The target was a DUF424 domain-containing protein from the TACK group.

Target sequence: MSDDGFIARTIRYEGNLMVNICDEELLGKTVKDGALEMHISADYFGGENVNSEEALELIRRSQIVNLAGTRIVERTLEAKLASPLAVKKINSTFFLMIYKFNG

Starting minibinder sequence: GLEEEERLVKEIEELVDEGDPDKIKETASLMVEAMQKFFDKELLEEVIELAAEFKEKFPDNVDVRMVLIFLETQFDMFFPKN

Backbone model:
Amino acid sequence: MSDDGFIARTIRYEGNLMVNICDEELLGKTVKDGALEMHISADYFGGENVNSEEALELIRRSQIVNLAGTRIVERTLEAKLASPLAVKKINSTFFLMIYKFNG
Amino acid sequence: GLEEEERLVKEIEELVDEGDPDKIKETASLMVEAMQKFFDKELLEEVIELAAEFKEKFPDNVDVRMVLIFLETQFDMFFPKN
Repeated sequence: MSDDGFIARTIRYEGNLMVNICDEELLGKTVKDGALEMHISADYFGGENVNSEEALELIRRSQIVNLAGTRIVERTLEAKLASPLAVKKINSTFFLMIYKFNG
Repeated sequence: GLEEEERLVKEIEELVDEGDPDKIKETASLMVEAMQKFFDKELLEEVIELAAEFKEKFPDNVDVRMVLIFLETQFDMFFPKN
């Protein structure tokens, strides 16, 4: 039973699925590095508790994915769902944005 | 660096000004790349303005509309007003 808890919020926009997922321990926190600031707020990330398998399935299904936290970002890269070149680091926290174009 | 970011923004501007419908996905992809890689607030604001201009040229294109929403959402997450 490793620490496998995430918070996921799904939103539908124009028939497309968007998901915001954060490491559960980050919900409600603010990460700052100079002028760059990220609020991991319930307005964007508040949602359902999910485990790693559920989170990865949401990432696979969603056209737009917003990830906040080192644990979810590492799991996503390990599953080869995004390029490590797209990862942003703010202080000690990783963020990853995925946009999938309709073909 | 900042010079590379400025070059990407200029490339996006040229594509938006050209308004070639065959290059919509290429243009949108560069806008996504900018949001993924940049930390400069003013350059990201410029990309969003270019995306809004792009939407005025192609208002019925789903990729153009979705990329603007993506950029605005990401910007608000990184540069919250409160």

All structures and effects on binding described here were computed, so they are plausible estimates rather than measurements.

The first step combined Gln74Leu and Phe78His, and the best guess was that the pair weakened binding relative to the starting design, which served as the reference. Both positions lay in helix 4 of the binder. Gln74 had hydrogen-bonded to target Asn66, while Phe78 had nestled among target Leu36, Met38, Lys88, Ile90, Phe95 and Met97. The variant could not be placed reliably on the target. Removing a hydrogen bond and putting a polar ring in a largely hydrophobic pocket were both plausible causes, but they could not be separated. The pair was discarded.

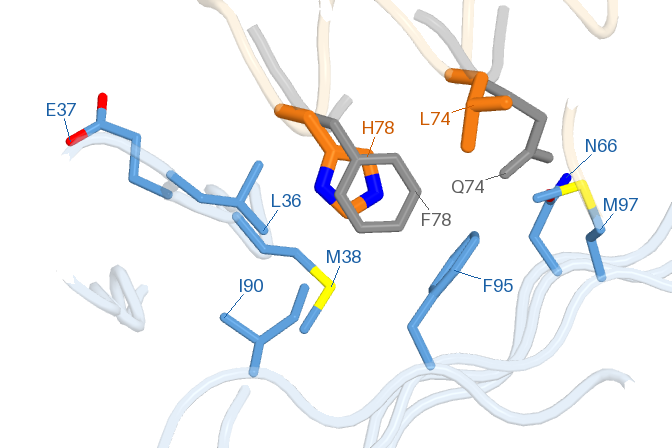
Phe78His and Gln74Leu, with old side chains in gray, new ones in orange, and target Leu36, Met38, Asn66, Ile90, Phe95 and Met97 in blue. Here and below, any dashes link polar atoms that lie close in one sampled model; the text goes by what most predictions agree on, which may be fewer bonds.

Introduced together, Phe38Gln and Phe78Pro were a predicted setback for binding. The backbone of binder Phe38, in a loop, had hydrogen-bonded to target Lys88, but no trustworthy arrangement of the new complex emerged. Proline lacks both a broad aromatic face and the amide hydrogen that helices use, so it may have underfilled the pocket and disturbed helix 4. A contribution from binder Gln38 could not be excluded, and neither substitution was kept.

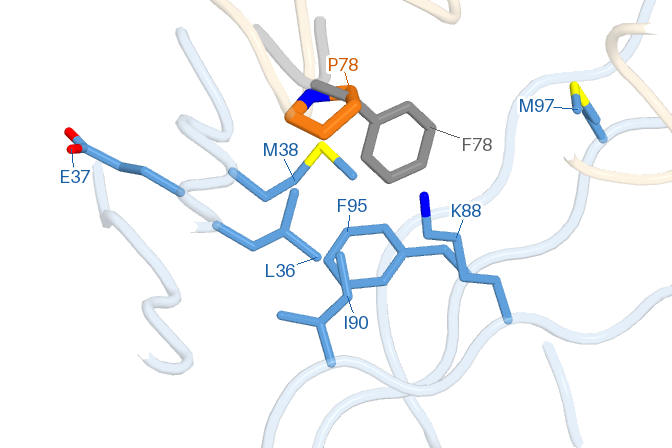
Phe78Pro, shown with target Leu36, Met38, Lys88, Ile90, Phe95 and Met97.

With Phe78Arg and Phe79Leu introduced, the modelled affinity fell, and the reference stood. Binder Phe79, in the loop after helix 4, had shared target Leu36 with Phe78. Once more the binding mode became uncertain. Burying a charge among nonpolar side chains is costly, which made Arg78 a natural suspect, although each replacement of Phe78 so far had come with a second substitution.

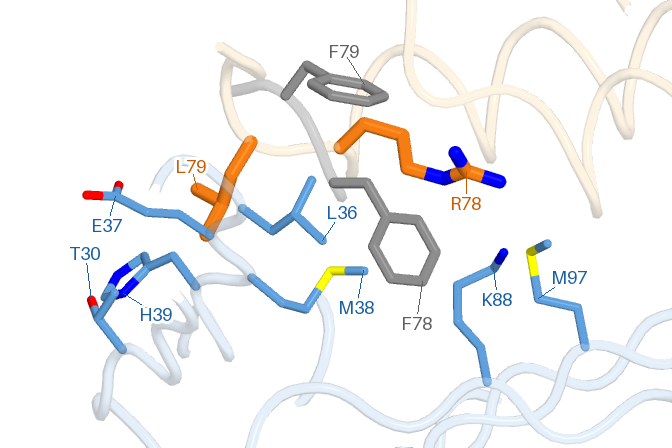
Phe78Arg and Phe79Leu, shown with target Leu36, Glu37, Met38, His39, Lys88 and Met97.

Compared with the reference, Pro80Val gave a flat computed outcome for binding. Proline in the binder's terminal loop had rested against target Glu37 and His39. Valine kept only Glu37, and binder Met66 also parted from target Asn16. These contacts apparently mattered little, and the substitution was not adopted.

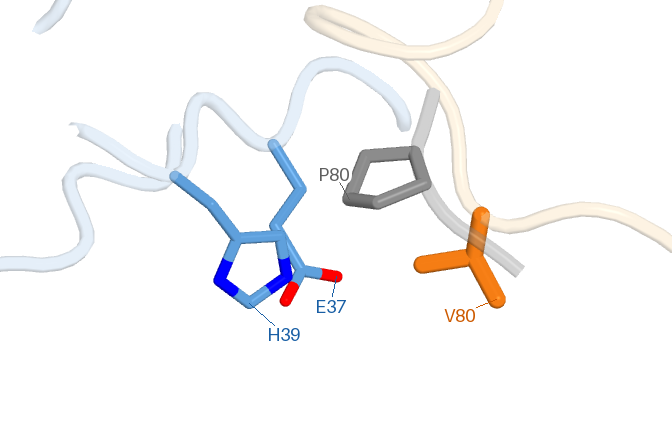
Pro80Val, shown with target Glu37 and His39.

Grafting Gln74His onto the reference left its predicted grip on the target unchanged. Histidine, which like glutamine can donate or accept a hydrogen bond, preserved the bond to target Asn66 and the contact with target Met97, probably explaining the tolerance. Added packing against Asn66 and a hydrogen bond from binder Asp63 to target Tyr99 brought no evident benefit, so glutamine stayed.

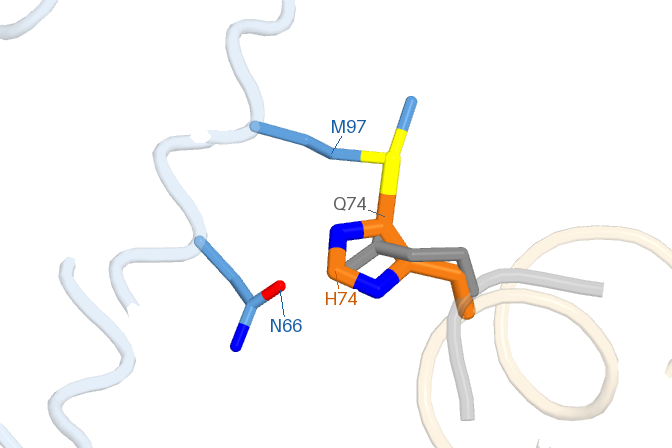
Gln74His, shown with target Asn66 and Met97.

Val32Leu with Pro80Lys was judged, on the prediction, a non-event for binding. In helix 2, the longer leucine kept valine's contact with target Tyr99 and also reached target Phe101, whereas Lys80 merely grazed target His39. The backbones of binder Met35 and Phe38 lost their hydrogen bonds to target Lys88, and binder Gln36 switched its bond from the backbone of target Met97 to that of Ala86. Gains and losses may have cancelled, and the pair was set aside.

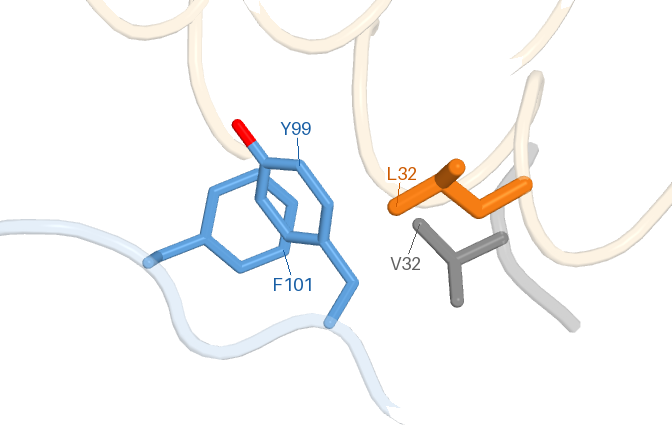
Val32Leu, shown with target Tyr99 and Phe101.

Introduced into helix 4, Met77Ile was a predicted improvement for binding. Methionine had lain against target Met38, Tyr44, Phe45 and Asn66. Isoleucine touched target Phe45 and Phe95, and its backbone formed a hydrogen bond with the backbone of target His39. Nearby, binder Asp76 gained a hydrogen bond to target Tyr44, although binder Phe38 and Phe78 lost interactions with target Lys88. The shorter, branched side chain may have let the end of the helix settle where these polar groups could pair. This variant became the reference.

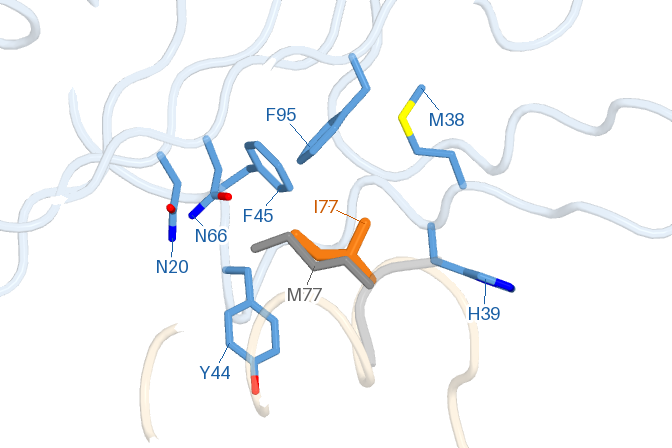
Met77Ile, shown with target Met38, His39, Tyr44, Phe45, Asn66 and Phe95.

With Phe39Tyr and Arg65Leu introduced, the computed affinity dropped. Tyrosine in the binder loop lay against target Leu36 and Lys88, just as phenylalanine had. In helix 4, however, Leu65 traded arginine's salt bridge with target Glu14 for packing against target Tyr13. The missing charge pair was the more visible explanation, though this step did not isolate it. Both substitutions were dropped.

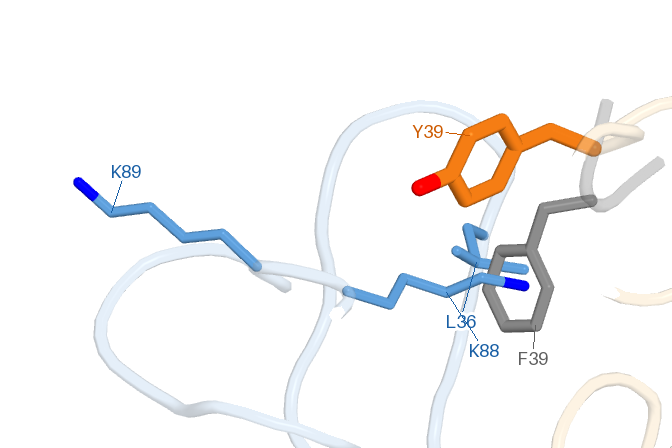
Phe39Tyr, with the old binder superimposed on the new pose, beside target Leu36, Lys88 and Lys89.

Set against the reference, Val62Gln was computed to be neutral for binding. Valine in helix 4 had scarcely reached target Asn16, whereas glutamine hydrogen-bonded to target Asn16 and Asn102. Binder Phe38 also regained its backbone bond to target Lys88. Polar groups must give up bonds to water in order to pair with each other, which may explain why the additions yielded no net gain. Valine was retained.

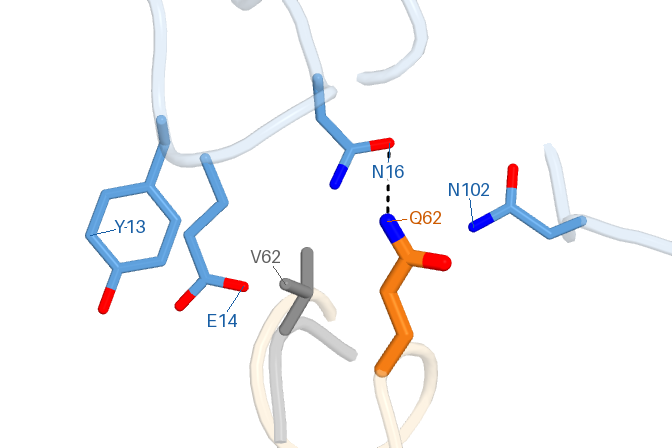
Val62Gln, shown with target Tyr13, Glu14, Asn16 and Asn102.

Grafting Met66Phe onto the reference loosened its modelled hold on the target. Methionine in helix 4 had fitted against target Tyr13, Asn16 and Ile64. The ring kept those neighbours and added target Gln63 and Tyr99, but binder Gln74 lost its hydrogen bond to target Asn66, and binder Met35 lost contact with target Met97. A rigid, bulky group had perhaps enlarged the local contact at the expense of the fit elsewhere. It was not carried forward.

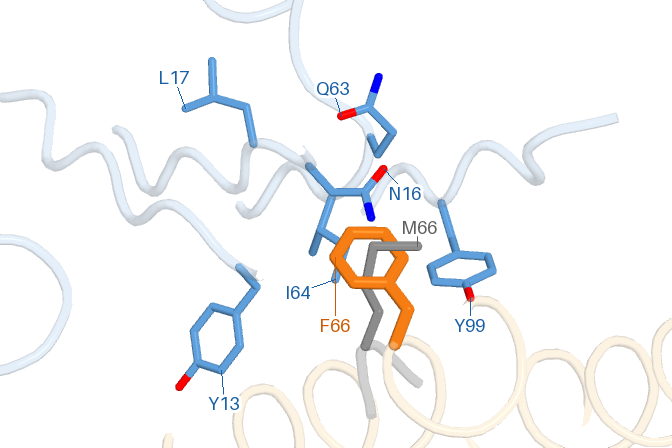
Met66Phe, shown with target Tyr13, Asn16, Gln63, Ile64 and Tyr99.

The expectation for Val67Asn was that it weakened binding. Both the old and the new side chain, in helix 4, only brushed target Tyr99, so the contacts did not explain the result. Possibly a compact hydrophobic residue here supported the binder's own fold. The reference kept valine.

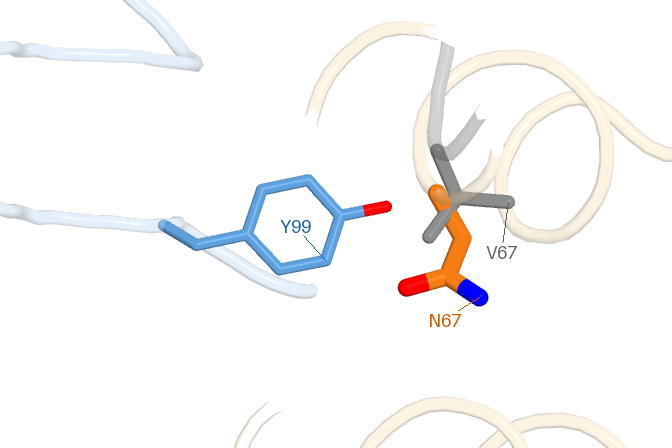
Val67Asn, shown with target Tyr99.

Placed in helix 2, Ser29Val was a neutral change for predicted binding. Serine and valine both lay against target Phe101, and no other contacts shifted. Greater hydrophobicity at this position seemed to offer nothing further, and serine remained.

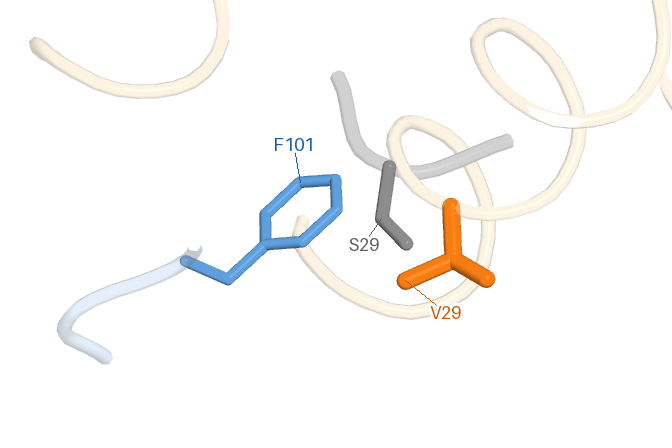
Ser29Val, shown with target Phe101.

With Val67Tyr introduced, the predicted affinity declined. Tyrosine pressed against target Tyr99 and Phe101, where valine had made only a glancing contact with Tyr99. Among the accompanying shifts, binder Ser29 lost target Phe101, and target Met18 met binder Met66 and Ile69 instead of Thr73. Since both a small polar residue and a large aromatic one had fared worse, position 67 seemed to suit a compact nonpolar side chain. Valine again stayed.

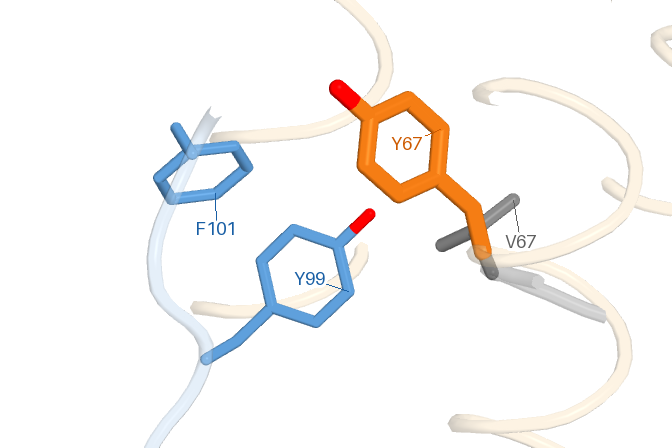
Val67Tyr, shown with target Tyr99 and Phe101.

Relative to the reference, the computed effect of Phe78Tyr on binding was negative. The ring still touched target Met38 and Phe95, but exchanged target Leu36 and Ile90 for Lys88 and Met97. Binder Asp76 also lost its hydrogen bond to target Tyr44. This step isolated position 78 and suggested that even an added hydroxyl was unwelcome in the hydrophobic pocket, in keeping with the earlier variants bearing histidine, proline and arginine. Phenylalanine was kept.

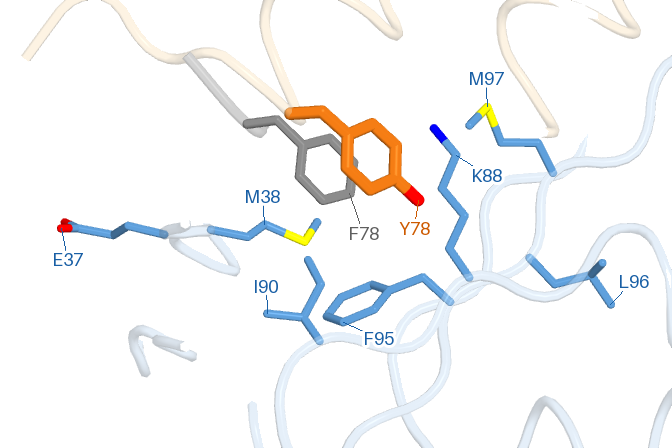
Phe78Tyr, shown with target Met38, Lys88, Ile90, Phe95 and Met97.

Grafting Ala28Leu onto the reference improved its predicted grip. This helix 2 alanine had touched target Phe101 in the starting design but had no consistent partner in the current reference. Leucine reached the ring, probably because its longer nonpolar side chain spanned the gap. Binder Lys25 also came to lie against Phe101, binder Asp63 hydrogen-bonded to target Gln63, and the backbone of binder Phe38 recovered its bond to target Lys88. Ala28Leu joined Met77Ile in the reference.

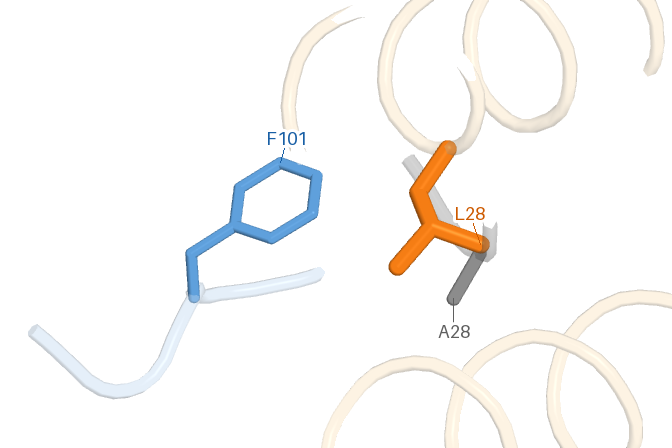
Ala28Leu, shown with target Phe101.

Taken together, Glu6Ile and Gln74Ser appeared to make no difference to predicted binding. Position 6, in helix 1, made no lasting contact with the target as either residue. Ser74 maintained the hydrogen bond to target Asn66 and the contact with target Met97, but no longer reached target Phe95, and binder Gln36 lost its packing against Met97. The pair was not adopted.

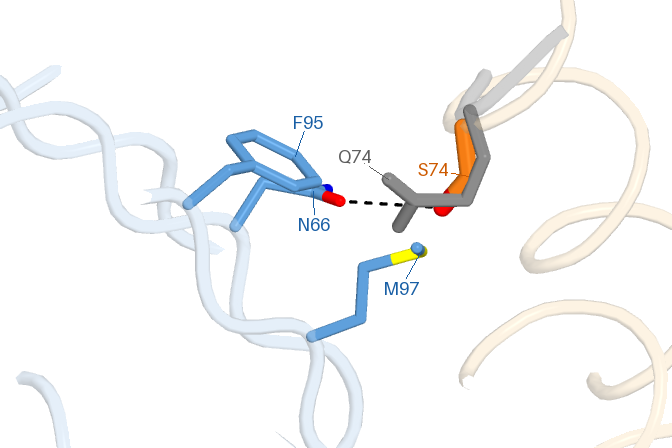
Gln74Ser, shown with target Asn66, Phe95 and Met97.

Introduced alone, Gln74Ser was likewise neutral for modelled binding. The same contacts were kept and lost, and binder Phe78 additionally touched target Lys88. Glutamine, histidine and serine had now all served at position 74, suggesting that the ability to hydrogen-bond to target Asn66 mattered more than size. The reference was unchanged.

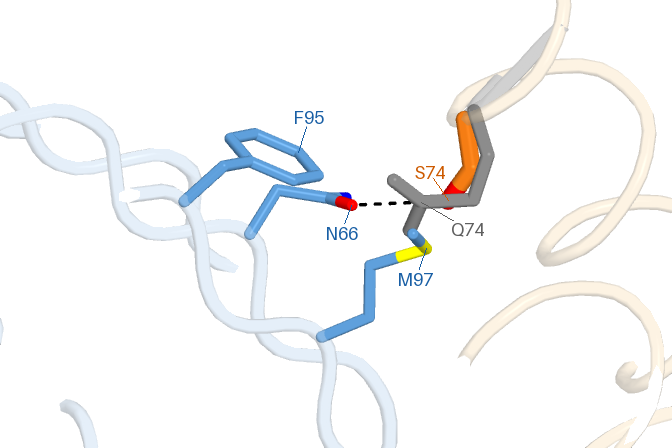
Gln74Ser, shown beside target Asn66, Phe95 and Met97.

With Phe39Glu and Gln74Ser introduced, the predicted affinity rose. Binder Phe39 had reached from its loop to target Leu36, Lys88 and Ile90, whereas glutamate found no stable partner. Ser74 behaved as before, binder Met35 lost its backbone bond to target Lys88, and binder Gln36 again lost its packing against target Met97. These losses did not explain the gain. Because Gln74Ser alone had been neutral, the benefit presumably came from Glu39, by itself or in concert with serine, perhaps through long-range attraction to Lys88. Both substitutions were carried forward.

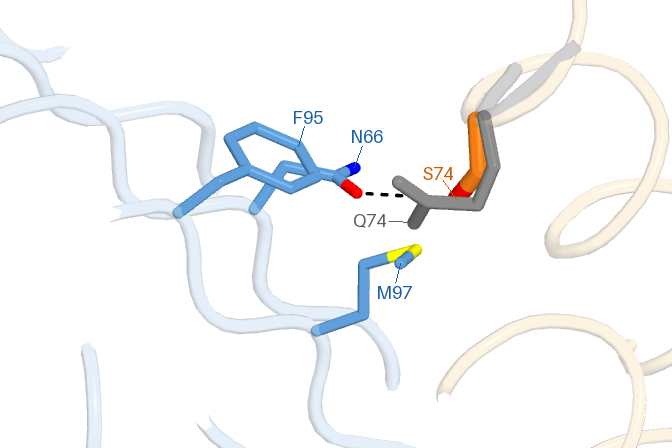
Gln74Ser, drawn with target Asn66, Phe95 and Met97.

The best design overall thus carried Ala28Leu, Phe39Glu, Gln74Ser and Met77Ile. It was predicted to bind far better than the starting design, and its interface was modelled with confidence.

Final sequence: GLEEEERLVKEIEELVDEGDPDKIKETLSLMVEAMQKFEDKELLEEVIELAAEFKEKFPDNVDVRMVLIFLETSFDIFFPKN

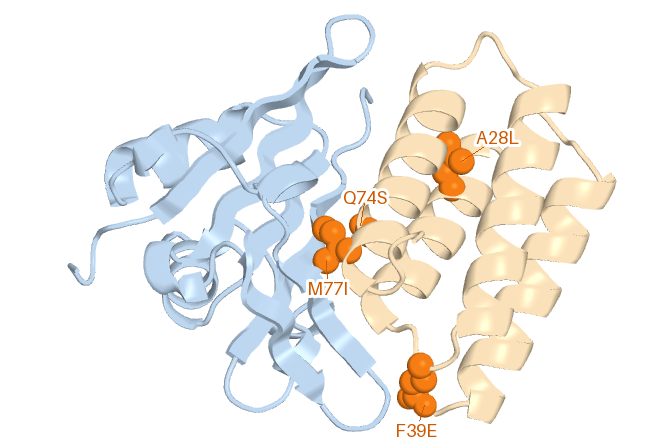
The whole final complex, with the target in pale blue, the binder in pale orange, and the side chains that differ from the start as orange spheres.

For this target, the predictions favored an interface carried by helices 2 and 4 of the binder. At the end of helix 4, they favored phenylalanine at 78, set among target Leu36, Met38, Ile90 and Phe95, and isoleucine at 77, against target Phe45 and Phe95 with its backbone bonded to target His39. Position 74 accepted polar side chains of different sizes that could pair with target Asn66. Earlier in the helix, flexible methionine suited 66 and compact valine suited 67, while Arg65 was probably worth keeping for its salt bridge to target Glu14. Binder Ile69 and Phe70 added hydrophobic packing but were never varied. On helix 2, leucine was preferred to alanine at 28, facing target Phe101, and in the following loop glutamate was favored at 39, at least alongside Ser74.

The changes to avoid, on these predictions, were polar groups, charge or proline at 78, a rigid ring at 66, and polar or bulky residues at 67. Binder positions 29, 32, 62 and 80 tolerated the substitutions tried without benefiting from them. Extra contacts were a poor guide by themselves, and the predictions favored nonpolar side chains sized to fit their sites.